The starting design was an antibody Fv that lay across the β-strands and neighbouring loops of its target, a DUF6438 domain-containing protein from Sphingomonas. All structures and binding effects described here were inferred by computation, not measured.

Target sequence: MTKTLSLIALTAVLAGCTTMTDSAADGAAAATGETIRYSVSPCYGTCPVYAVTVLPNGQVTFDGQEHVAARGQQERQAGVAAYRRLAAALAPYRPMTGATAQTRCEQQVSDQQGYRIAWVGDDGRETVLTHDRGCISPTNRALNKVMDGVPAMLGLGGWIGR

Starting design: VH: QVQLVQSGAEVKKPGASVKVSCKGSGYTFTSYRIHWVRQAPGQRLEWIGEISPKSGPTRYNQKFKGRVTLTVDISASTAYMELSSLRSEDTAVYYCARRVSFARILDIWGQGTLVTVSS VL: DVVMTQSPLSLPVTPGEPASISCRSSQSFSKYLSWWGINWYLQKPGQSPQLLIYGVRLRASGVPDRFSGSGSGTDFTLKISRVEAEDVGVYYCMQMVEEPPTFGQGTKVEIK

Co-folded model of the target and the binder:
């Protein structure tokens, strides 16, 4: 299919076959990635508490627990590009496959929320990072910025209520 | 190395008070809350309360409300637990423990302080 | 208060065999809230408690992979795939999801 592919290179992408170009191409790429899960801890106040699952195909499940506008499960399709952005932004912090690690914290502000981030492989193997948002060293500030941006990246703002 | 070192064993009479100290070293003391937990002979662990060395509320198990006071001396990197109006059933080993962040983990525990209350 | 109930309270084991400890809470926790307050501690003879498992299933630093945790709702389990002599002591589950934090009664693991 030279016409279509010739270049919708800006949008086009990969074969797949049956049949749809944008979603199919994205779906093929996304099918090879890990599922990314994260949850946000309680604090000593009214902080939003929730969990998020993002599939490689861009499907997002939000589960609102406390101090959120939407309690319970919500779903939306954020697109493979959003998944890829999230995966890329988190990749520098991913522990060795199968490991559980906590971010190293040399300077800490107490009583902040934290994140539990999991990469789940096709075989169900989890790679887990726990991270205290109160960690203020340069590397941890960069991760804090990534995590602060995730709600907008995935379209969660209306469900969180902030 | 990160550690919590507690004051030594105490023997008290009913009605007295006891003040147990817990000195933190090897880490930034003001970055972690300190929890207090006790264990009476043959009994399960029992949470007493928690205190932030810097900010945030001090919280107490209601079972001890009115009898326990948690304080800190930031300059000495030391937390204190004072338990008043002691009864024989307050005989226990008292532990301090550091809470590591949001995960609500007590990762470093002091060695324990035996408080014996006998008439 | 949330009551945490462990079973069994005494667990004699033969080295090399598996062991399993159950912990049941008097209230159900959402899966995600349990990730922030369901922990297991080991108190070896003559020692302070030490963190073993946090967030239901995550091993603390230095804890061998023969230890694993699982569970949700009201039912949580600690497993040791092959018990070693150094594993003797009292195992406690703990919840810090609801105030006040509470511990189970403990399960004494001994070599038989």

Antibody residues carry the prefix VH or VL and are numbered sequentially along each chain, while residues without a prefix belong to the target.

VH mainly addressed the target's loops. VH Arg33, VH Glu50, VH Arg59 and VH Arg99 gathered around Tyr44, and VH Arg33 and VH Arg99 also formed salt bridges with Asp111. VH Ser31 and VH Tyr32 met Gln108, while VH Phe102 reached Gly114, Thr130 and Asp132. VL mainly covered the strands. Its CDR-L1 loop touched Ala51, Asp63, Gln65 and Glu66 and laid VL Trp36 over the stretch from Ser39 to Pro42, and its CDR-L2 loop sat against Arg116. This design was the first parent, the best design so far, from which each candidate was made and against which it was judged.

The first candidate carried VH Ser52→His in CDR-H2, where the serine only grazed Ser110 and Asp111. The prediction was that, should this mutation be made, recognition of the target would continue essentially unaltered. The longer histidine hydrogen-bonded to Ser110 and Asp111 and rested against the former. Polar groups must give up bonds to water in order to bond with each other, which may explain why the added contacts brought no clear gain. The parent was kept.

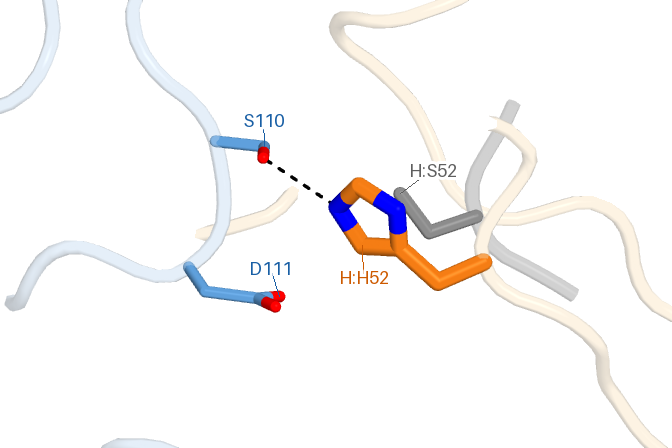
VH Ser52→His beside Ser110 and Asp111, with the old side chain in gray, the new one in orange and the target's residues in blue. Only one of the repeated predictions is pictured each time, with dashes for its possible hydrogen bonds; only those that persist from model to model count as bonds in the text.

In CDR-L1, VL Ser30→Thr added a methyl group to a residue that hydrogen-bonded to Gln65. With the antibody modified in this way, its computed affinity fell sharply. The candidate could not be placed reliably on the target, so its contacts were unknown. Because threonine retains a hydroxyl, the likely difficulty was the extra bulk close to the backbone. The serine stayed.

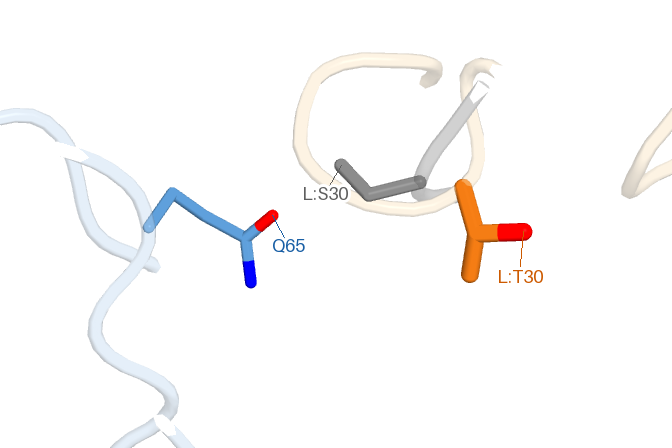
VL Ser30→Thr near Gln65, with the candidate overlaid on the parent's pose.

The next candidate combined VH Ser31→Val in CDR-H1 with VL Arg57→Ser in CDR-L2. VH Ser31 had lain against Gln108 and hydrogen-bonded to its backbone, while VL Arg57 had formed a salt bridge with Glu126 but also stood close to the positively charged Arg116. Compared with the parent, the pair produced much tighter predicted binding. VH Val31 kept the packing against Gln108 without the hydrogen bond, and VL Ser57 only brushed Arg116. Elsewhere, the backbone of VH Phe102 bonded to Ser41, VL Trp35 reached Arg37, and VL Trp36 gained contact with Gly114 while losing it with Ser39. Relief of the repulsion between arginines plausibly outweighed the lost salt bridge, but neither mutation was tried alone, so the credit could not be assigned. This candidate became the parent.

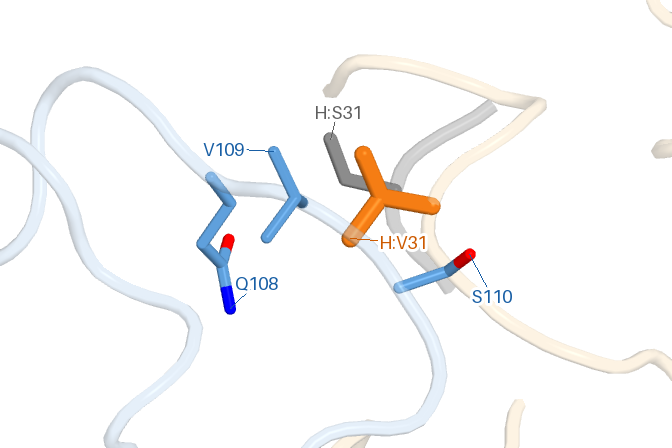
VH Ser31→Val with the target's Gln108, Val109 and Ser110.

VH Arg99→Phe altered a CDR-H3 residue that, in this parent, hydrogen-bonded to Tyr44 and pressed against it. Once the mutation was in place, binding was expected to increase relative to the parent. The phenylalanine gave up the hydrogen bond but still packed against Tyr44. VH Phe102 gained contact with His131 and lost its backbone bond to Ser41, VL Leu33 met Gln65, and VL Lys31 came near the like-charged Arg37. An aromatic ring may have suited the tyrosine better than another charge among the nearby VH arginines. The mutation was carried forward.

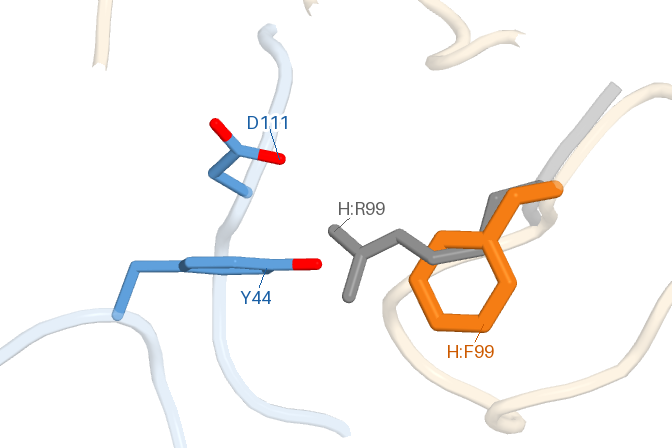
VH Arg99→Phe with the target's Tyr44 and Asp111.

VH Phe102→His was then paired with the framework mutation VL Tyr54→Gly. The CDR-H3 phenylalanine had rested on Gln102, Gly114, Thr130, His131 and Asp132, whereas the tyrosine had made only glancing contact with Thr130. Predicted affinity for this candidate stayed about the same. VH His102 hydrogen-bonded to Gln102 and Asp132 but packed only against the latter, and VL Gly54 had no persistent contact with the target. Polar bonds may have compensated for lost packing, although opposing effects of the two mutations could not be excluded. Neither was retained.

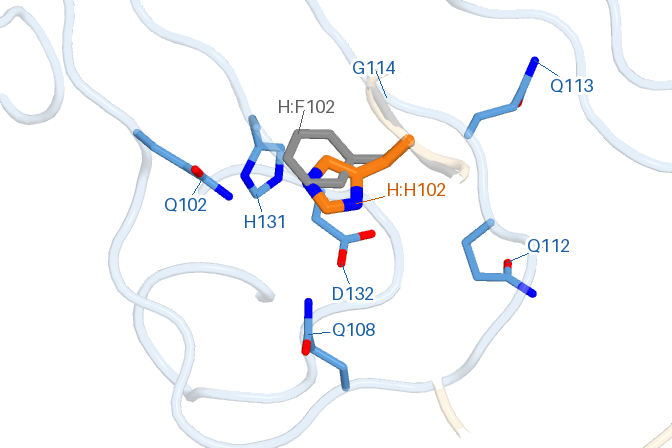
VH Phe102→His among target residues including Gln102, Gly114, His131 and Asp132.

Another candidate joined VH Val31→Tyr to VL Trp36→Leu. The valine had touched Gln108. The tryptophan had hydrogen-bonded to Ser39 and covered both Ser39 to Pro42 and Gly114 to Arg116. Should these mutations be made together, recognition was predicted to deteriorate severely. No dependable bound arrangement emerged. Leucine has neither the broad face nor the hydrogen-bond donor of an indole, so losing the tryptophan was a likely cause, although the bulky VH Tyr31 could also have contributed. The parent was unchanged.

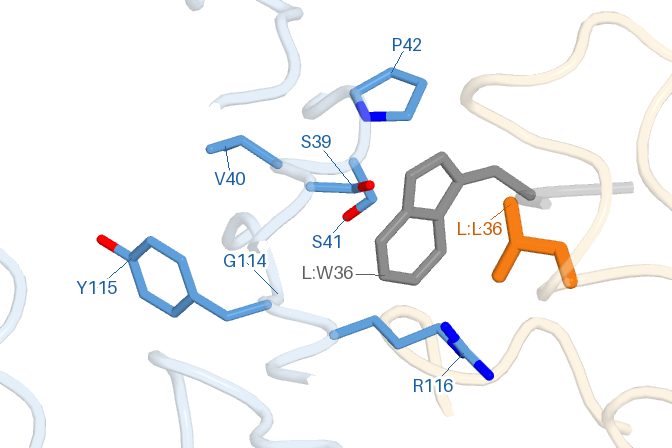
VL Trp36→Leu against the target segments Ser39 to Pro42 and Gly114 to Arg116.

VH Ser101→Asp and VH Phe102→Arg changed adjacent residues of CDR-H3. The serine had hydrogen-bonded to the backbone of Asp111, and the phenylalanine had covered Gln102, Gly114 and Thr130 to Asp132. Through these mutations the antibody's modelled affinity fell steeply, and its position on the target became uncertain. The aspartate might have been repelled by Asp111, or the arginine might have fitted poorly where a flat ring had lain. The two effects could not be separated, and both mutations were dropped.

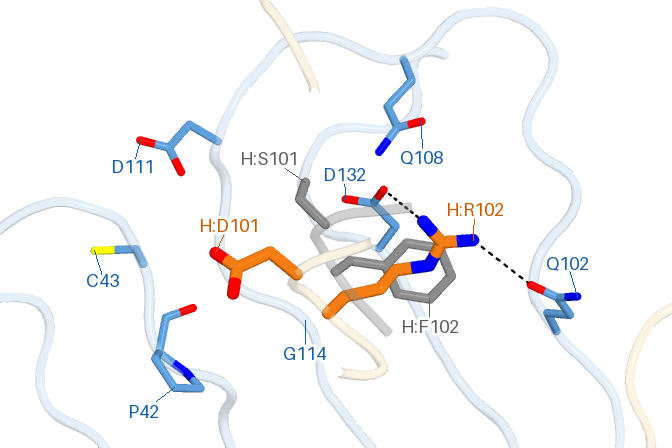
VH Ser101→Asp and VH Phe102→Arg with target residues including Pro42, Gln102, Asp111, Gly114 and Asp132.

VL Tyr32→Ile replaced a CDR-L1 ring that lay on the strand residues Ala51 and Asp63. Set against the parent, it produced roughly equivalent computed binding. The isoleucine kept those contacts and added Tyr50. VH Ser101 gained a hydrogen bond to Asp111 and VL Tyr54 one to Thr130, while VL Lys31 and VL Trp35 drew away from Arg37. The site evidently did not require an aromatic ring, but the exchange offered no clear advantage, and the parent stood.

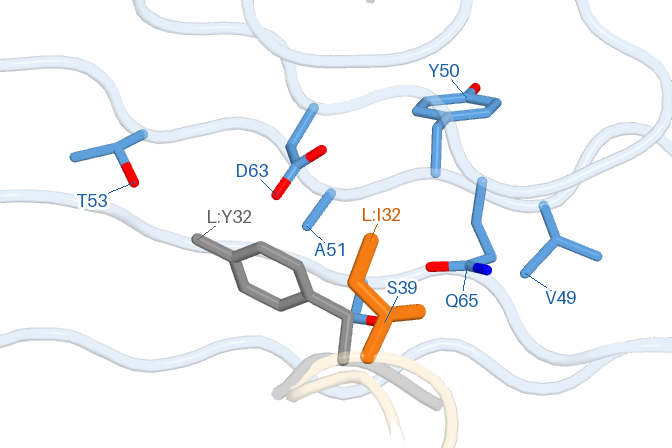
VL Tyr32→Ile over target residues including Tyr50, Ala51, Asp63 and Gln65.

At the neighbouring position, VL Leu33→Thr changed a side chain that leaned on Gln65. With this mutation, binding was expected to decrease greatly relative to the parent. The complex could not be modelled with confidence, so no new contacts were available to explain the result. A shorter, more polar side chain may have failed to cover Gln65 or to support the shape of CDR-L1. The leucine was kept.

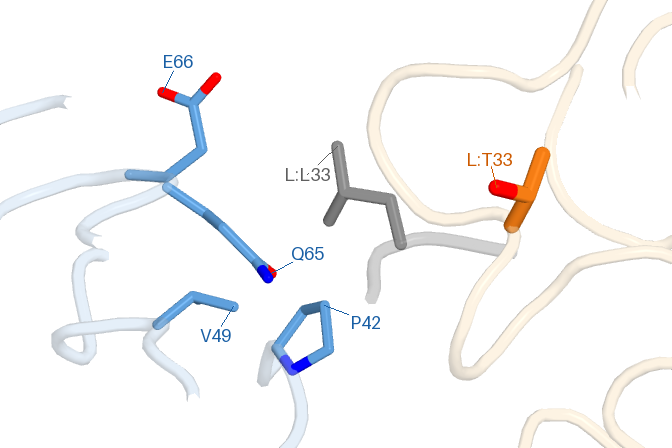
VL Leu33→Thr with the target's Pro42, Val49, Gln65 and Glu66.

VL Ser30→Gln put a longer polar side chain in place of the serine that hydrogen-bonded to Gln65. Predicted affinity went down markedly, and the antibody took up no well-defined position. Glutamine, like threonine, can form hydrogen bonds, yet neither substituted for serine. This suggested that small size mattered here as well as polarity. The mutation was set aside.

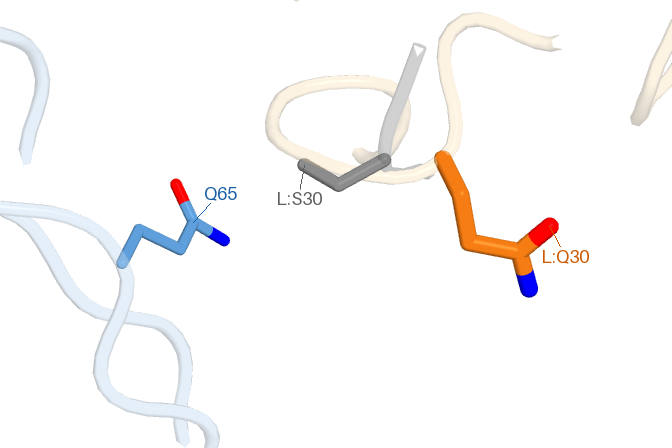
VL Ser30→Gln beside the target's Gln65.

VL Tyr32→Val placed a small, branched side chain where the parent's tyrosine rested on Ala51 and Asp63. Should this mutation be made, recognition of the target was predicted to improve. The valine nestled against Tyr50, Ala51, Asp63 and Gln65. In addition, VL Trp36 gained a hydrogen bond to the backbone of Val40, and VL Lys31 no longer lay near Arg37. Being smaller than tyrosine or isoleucine, valine may have let the whole loop settle closer to the strands. This candidate became the parent.

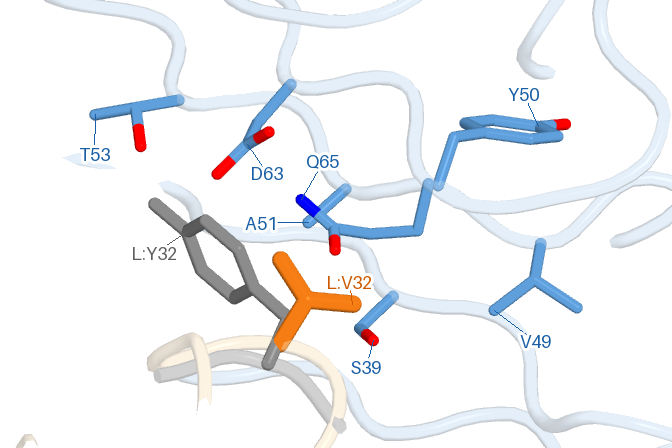
VL Tyr32→Val over target residues including Tyr50, Ala51, Asp63 and Gln65.

In CDR-L2, VL Leu58→Asn substituted an amide for a hydrocarbon side chain that touched Thr100, Arg116 and Val128. The computed affinity of the antibody so modified fell a long way. The asparagine retained only Thr100, and the losses extended into CDR-L1, where VL Leu33 left Gln65 and VL Trp36 lost both its hydrogen bond and its packing with Ser39. Leucine probably suited the nonpolar surface of Val128 and the aliphatic stem of Arg116, helping to seat VL as a whole. It remained in place.

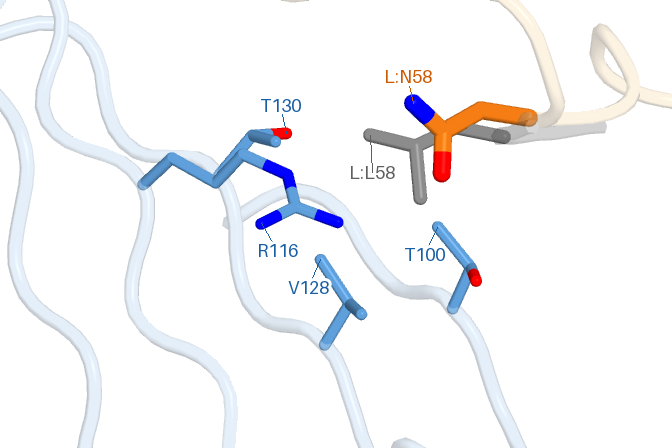
VL Leu58→Asn with the target's Thr100, Arg116, Val128 and Thr130.

VH Arg33→Ile changed the CDR-H1 residue that lay against Tyr44 and formed a salt bridge with Asp111. In comparison with the parent, it produced far looser predicted binding, and no trustworthy placement was obtained. Isoleucine has neither the reach nor the charge of arginine, so loss of the pairing with Asp111 was a reasonable explanation. A nonpolar replacement had been favored at VH position 99, but that lesson did not transfer to another arginine beside the same tyrosine. VH Arg33 was retained.

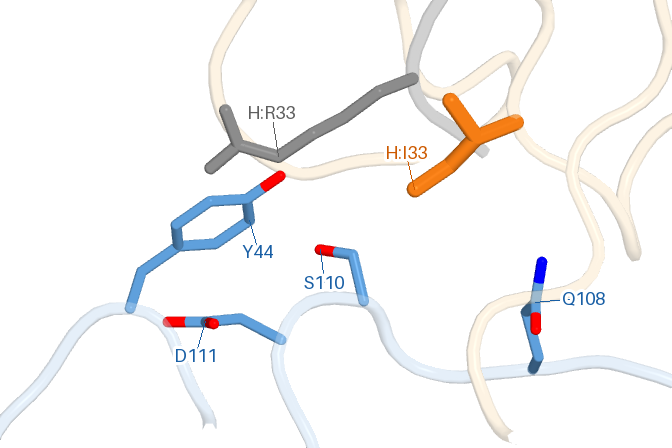
VH Arg33→Ile with the target's Tyr44, Gln108, Ser110 and Asp111.

VL Val32→Leu lengthened the side chain that contacted Tyr50, Ala51, Asp63 and Gln65. Once this mutation was made, binding was expected to drop far below that of the parent. The leucine reached Val49 but lost Asp63, and the hydrogen bond from VL Trp36 to the Val40 backbone disappeared. Leucine branches one carbon farther from the backbone than valine or isoleucine and may have displaced the loop. Taken together, the candidates at this position suggested that a compact shape counted for more than hydrophobicity alone. The valine stayed.

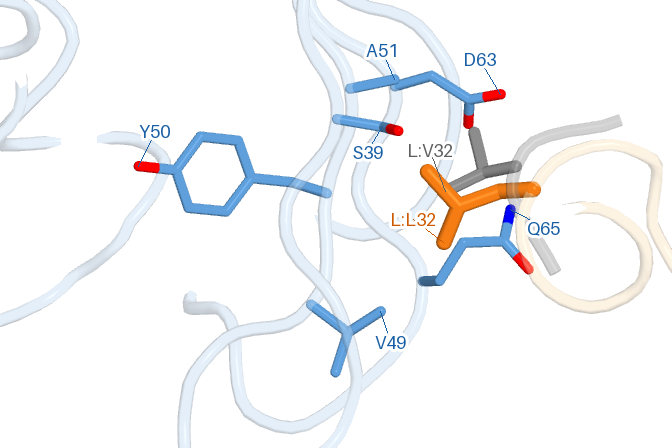
VL Val32→Leu over target residues including Val49, Tyr50, Ala51, Asp63 and Gln65.

VH Phe99→Leu exchanged the ring that packed against Tyr44 for an aliphatic side chain. Predicted affinity stayed about level. The leucine scarcely reached Tyr44, while VH Ser101 gained a hydrogen bond to Asp111. That bond may have offset the lost packing, or the earlier gain at this position may have owed more to removing arginine than to adding a ring. The parent was kept.

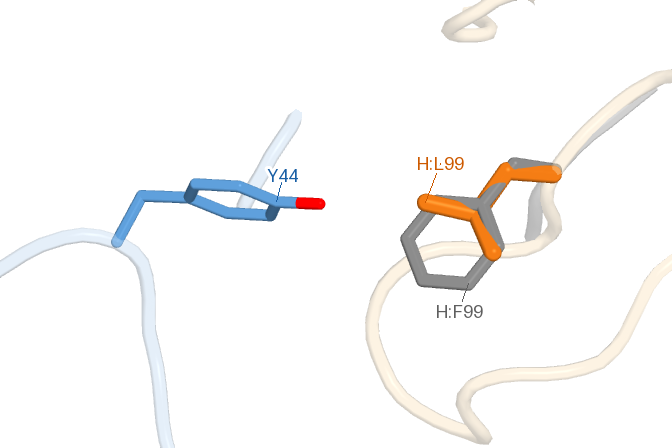
VH Phe99→Leu beside the target's Tyr44.

The best design of the series thus carried VH Ser31→Val, VH Arg99→Phe, VL Tyr32→Val and VL Arg57→Ser. Its interface was modelled with confidence, and it was predicted to bind far better than the starting design.

Final design: VH: QVQLVQSGAEVKKPGASVKVSCKGSGYTFTVYRIHWVRQAPGQRLEWIGEISPKSGPTRYNQKFKGRVTLTVDISASTAYMELSSLRSEDTAVYYCARFVSFARILDIWGQGTLVTVSS VL: DVVMTQSPLSLPVTPGEPASISCRSSQSFSKVLSWWGINWYLQKPGQSPQLLIYGVSLRASGVPDRFSGSGSGTDFTLKISRVEAEDVGVYYCMQMVEEPPTFGQGTKVEIK

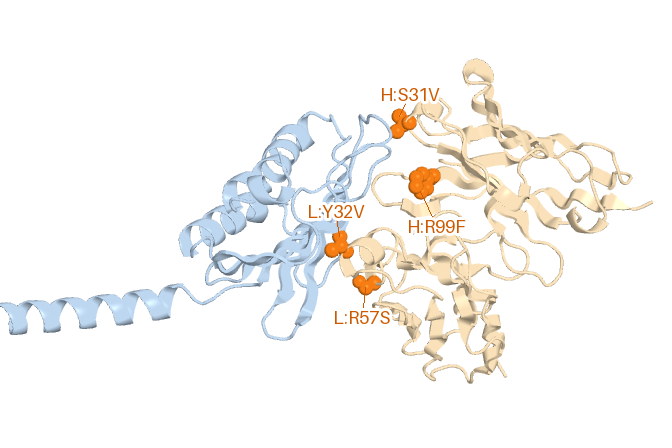
The whole final complex, with the target in pale blue, the antibody in pale orange and the side chains that differ from the start as orange spheres.

On this target's strands, the predictions favored closely fitted, largely nonpolar side chains: a compact valine at VL position 32 over Tyr50, Ala51, Asp63 and Gln65, VL Leu33 against Gln65, and VL Leu58 across Thr100, Arg116 and Val128. A small serine at VL position 30 supplied a hydrogen bond to Gln65. The best design also had the broad ring of VL Trp36 spanning the Ser39 and Arg116 segments, and a neutral VL Ser57 that in the final model hydrogen-bonded to Arg116, although these positions were varied only in combination with others.

Around the target's loops, the predictions favored keeping the positive charge of VH Arg33 opposite Asp111 and placing a hydrophobic residue, phenylalanine or leucine, at VH position 99 beside Tyr44. Paired mutations gave more tentative support to valine at VH position 31, serine at VH position 101 and a ring at VH position 102. The predictions weighed against enlarging VL Ser30, putting leucine at VL position 32, making VL Leu33 or VL Leu58 polar, and charging VH positions 101 and 102 together. Added hydrogen bonds did not by themselves ensure better predicted binding, which appeared to depend more on matching the size, shape and charge of each side chain to its site.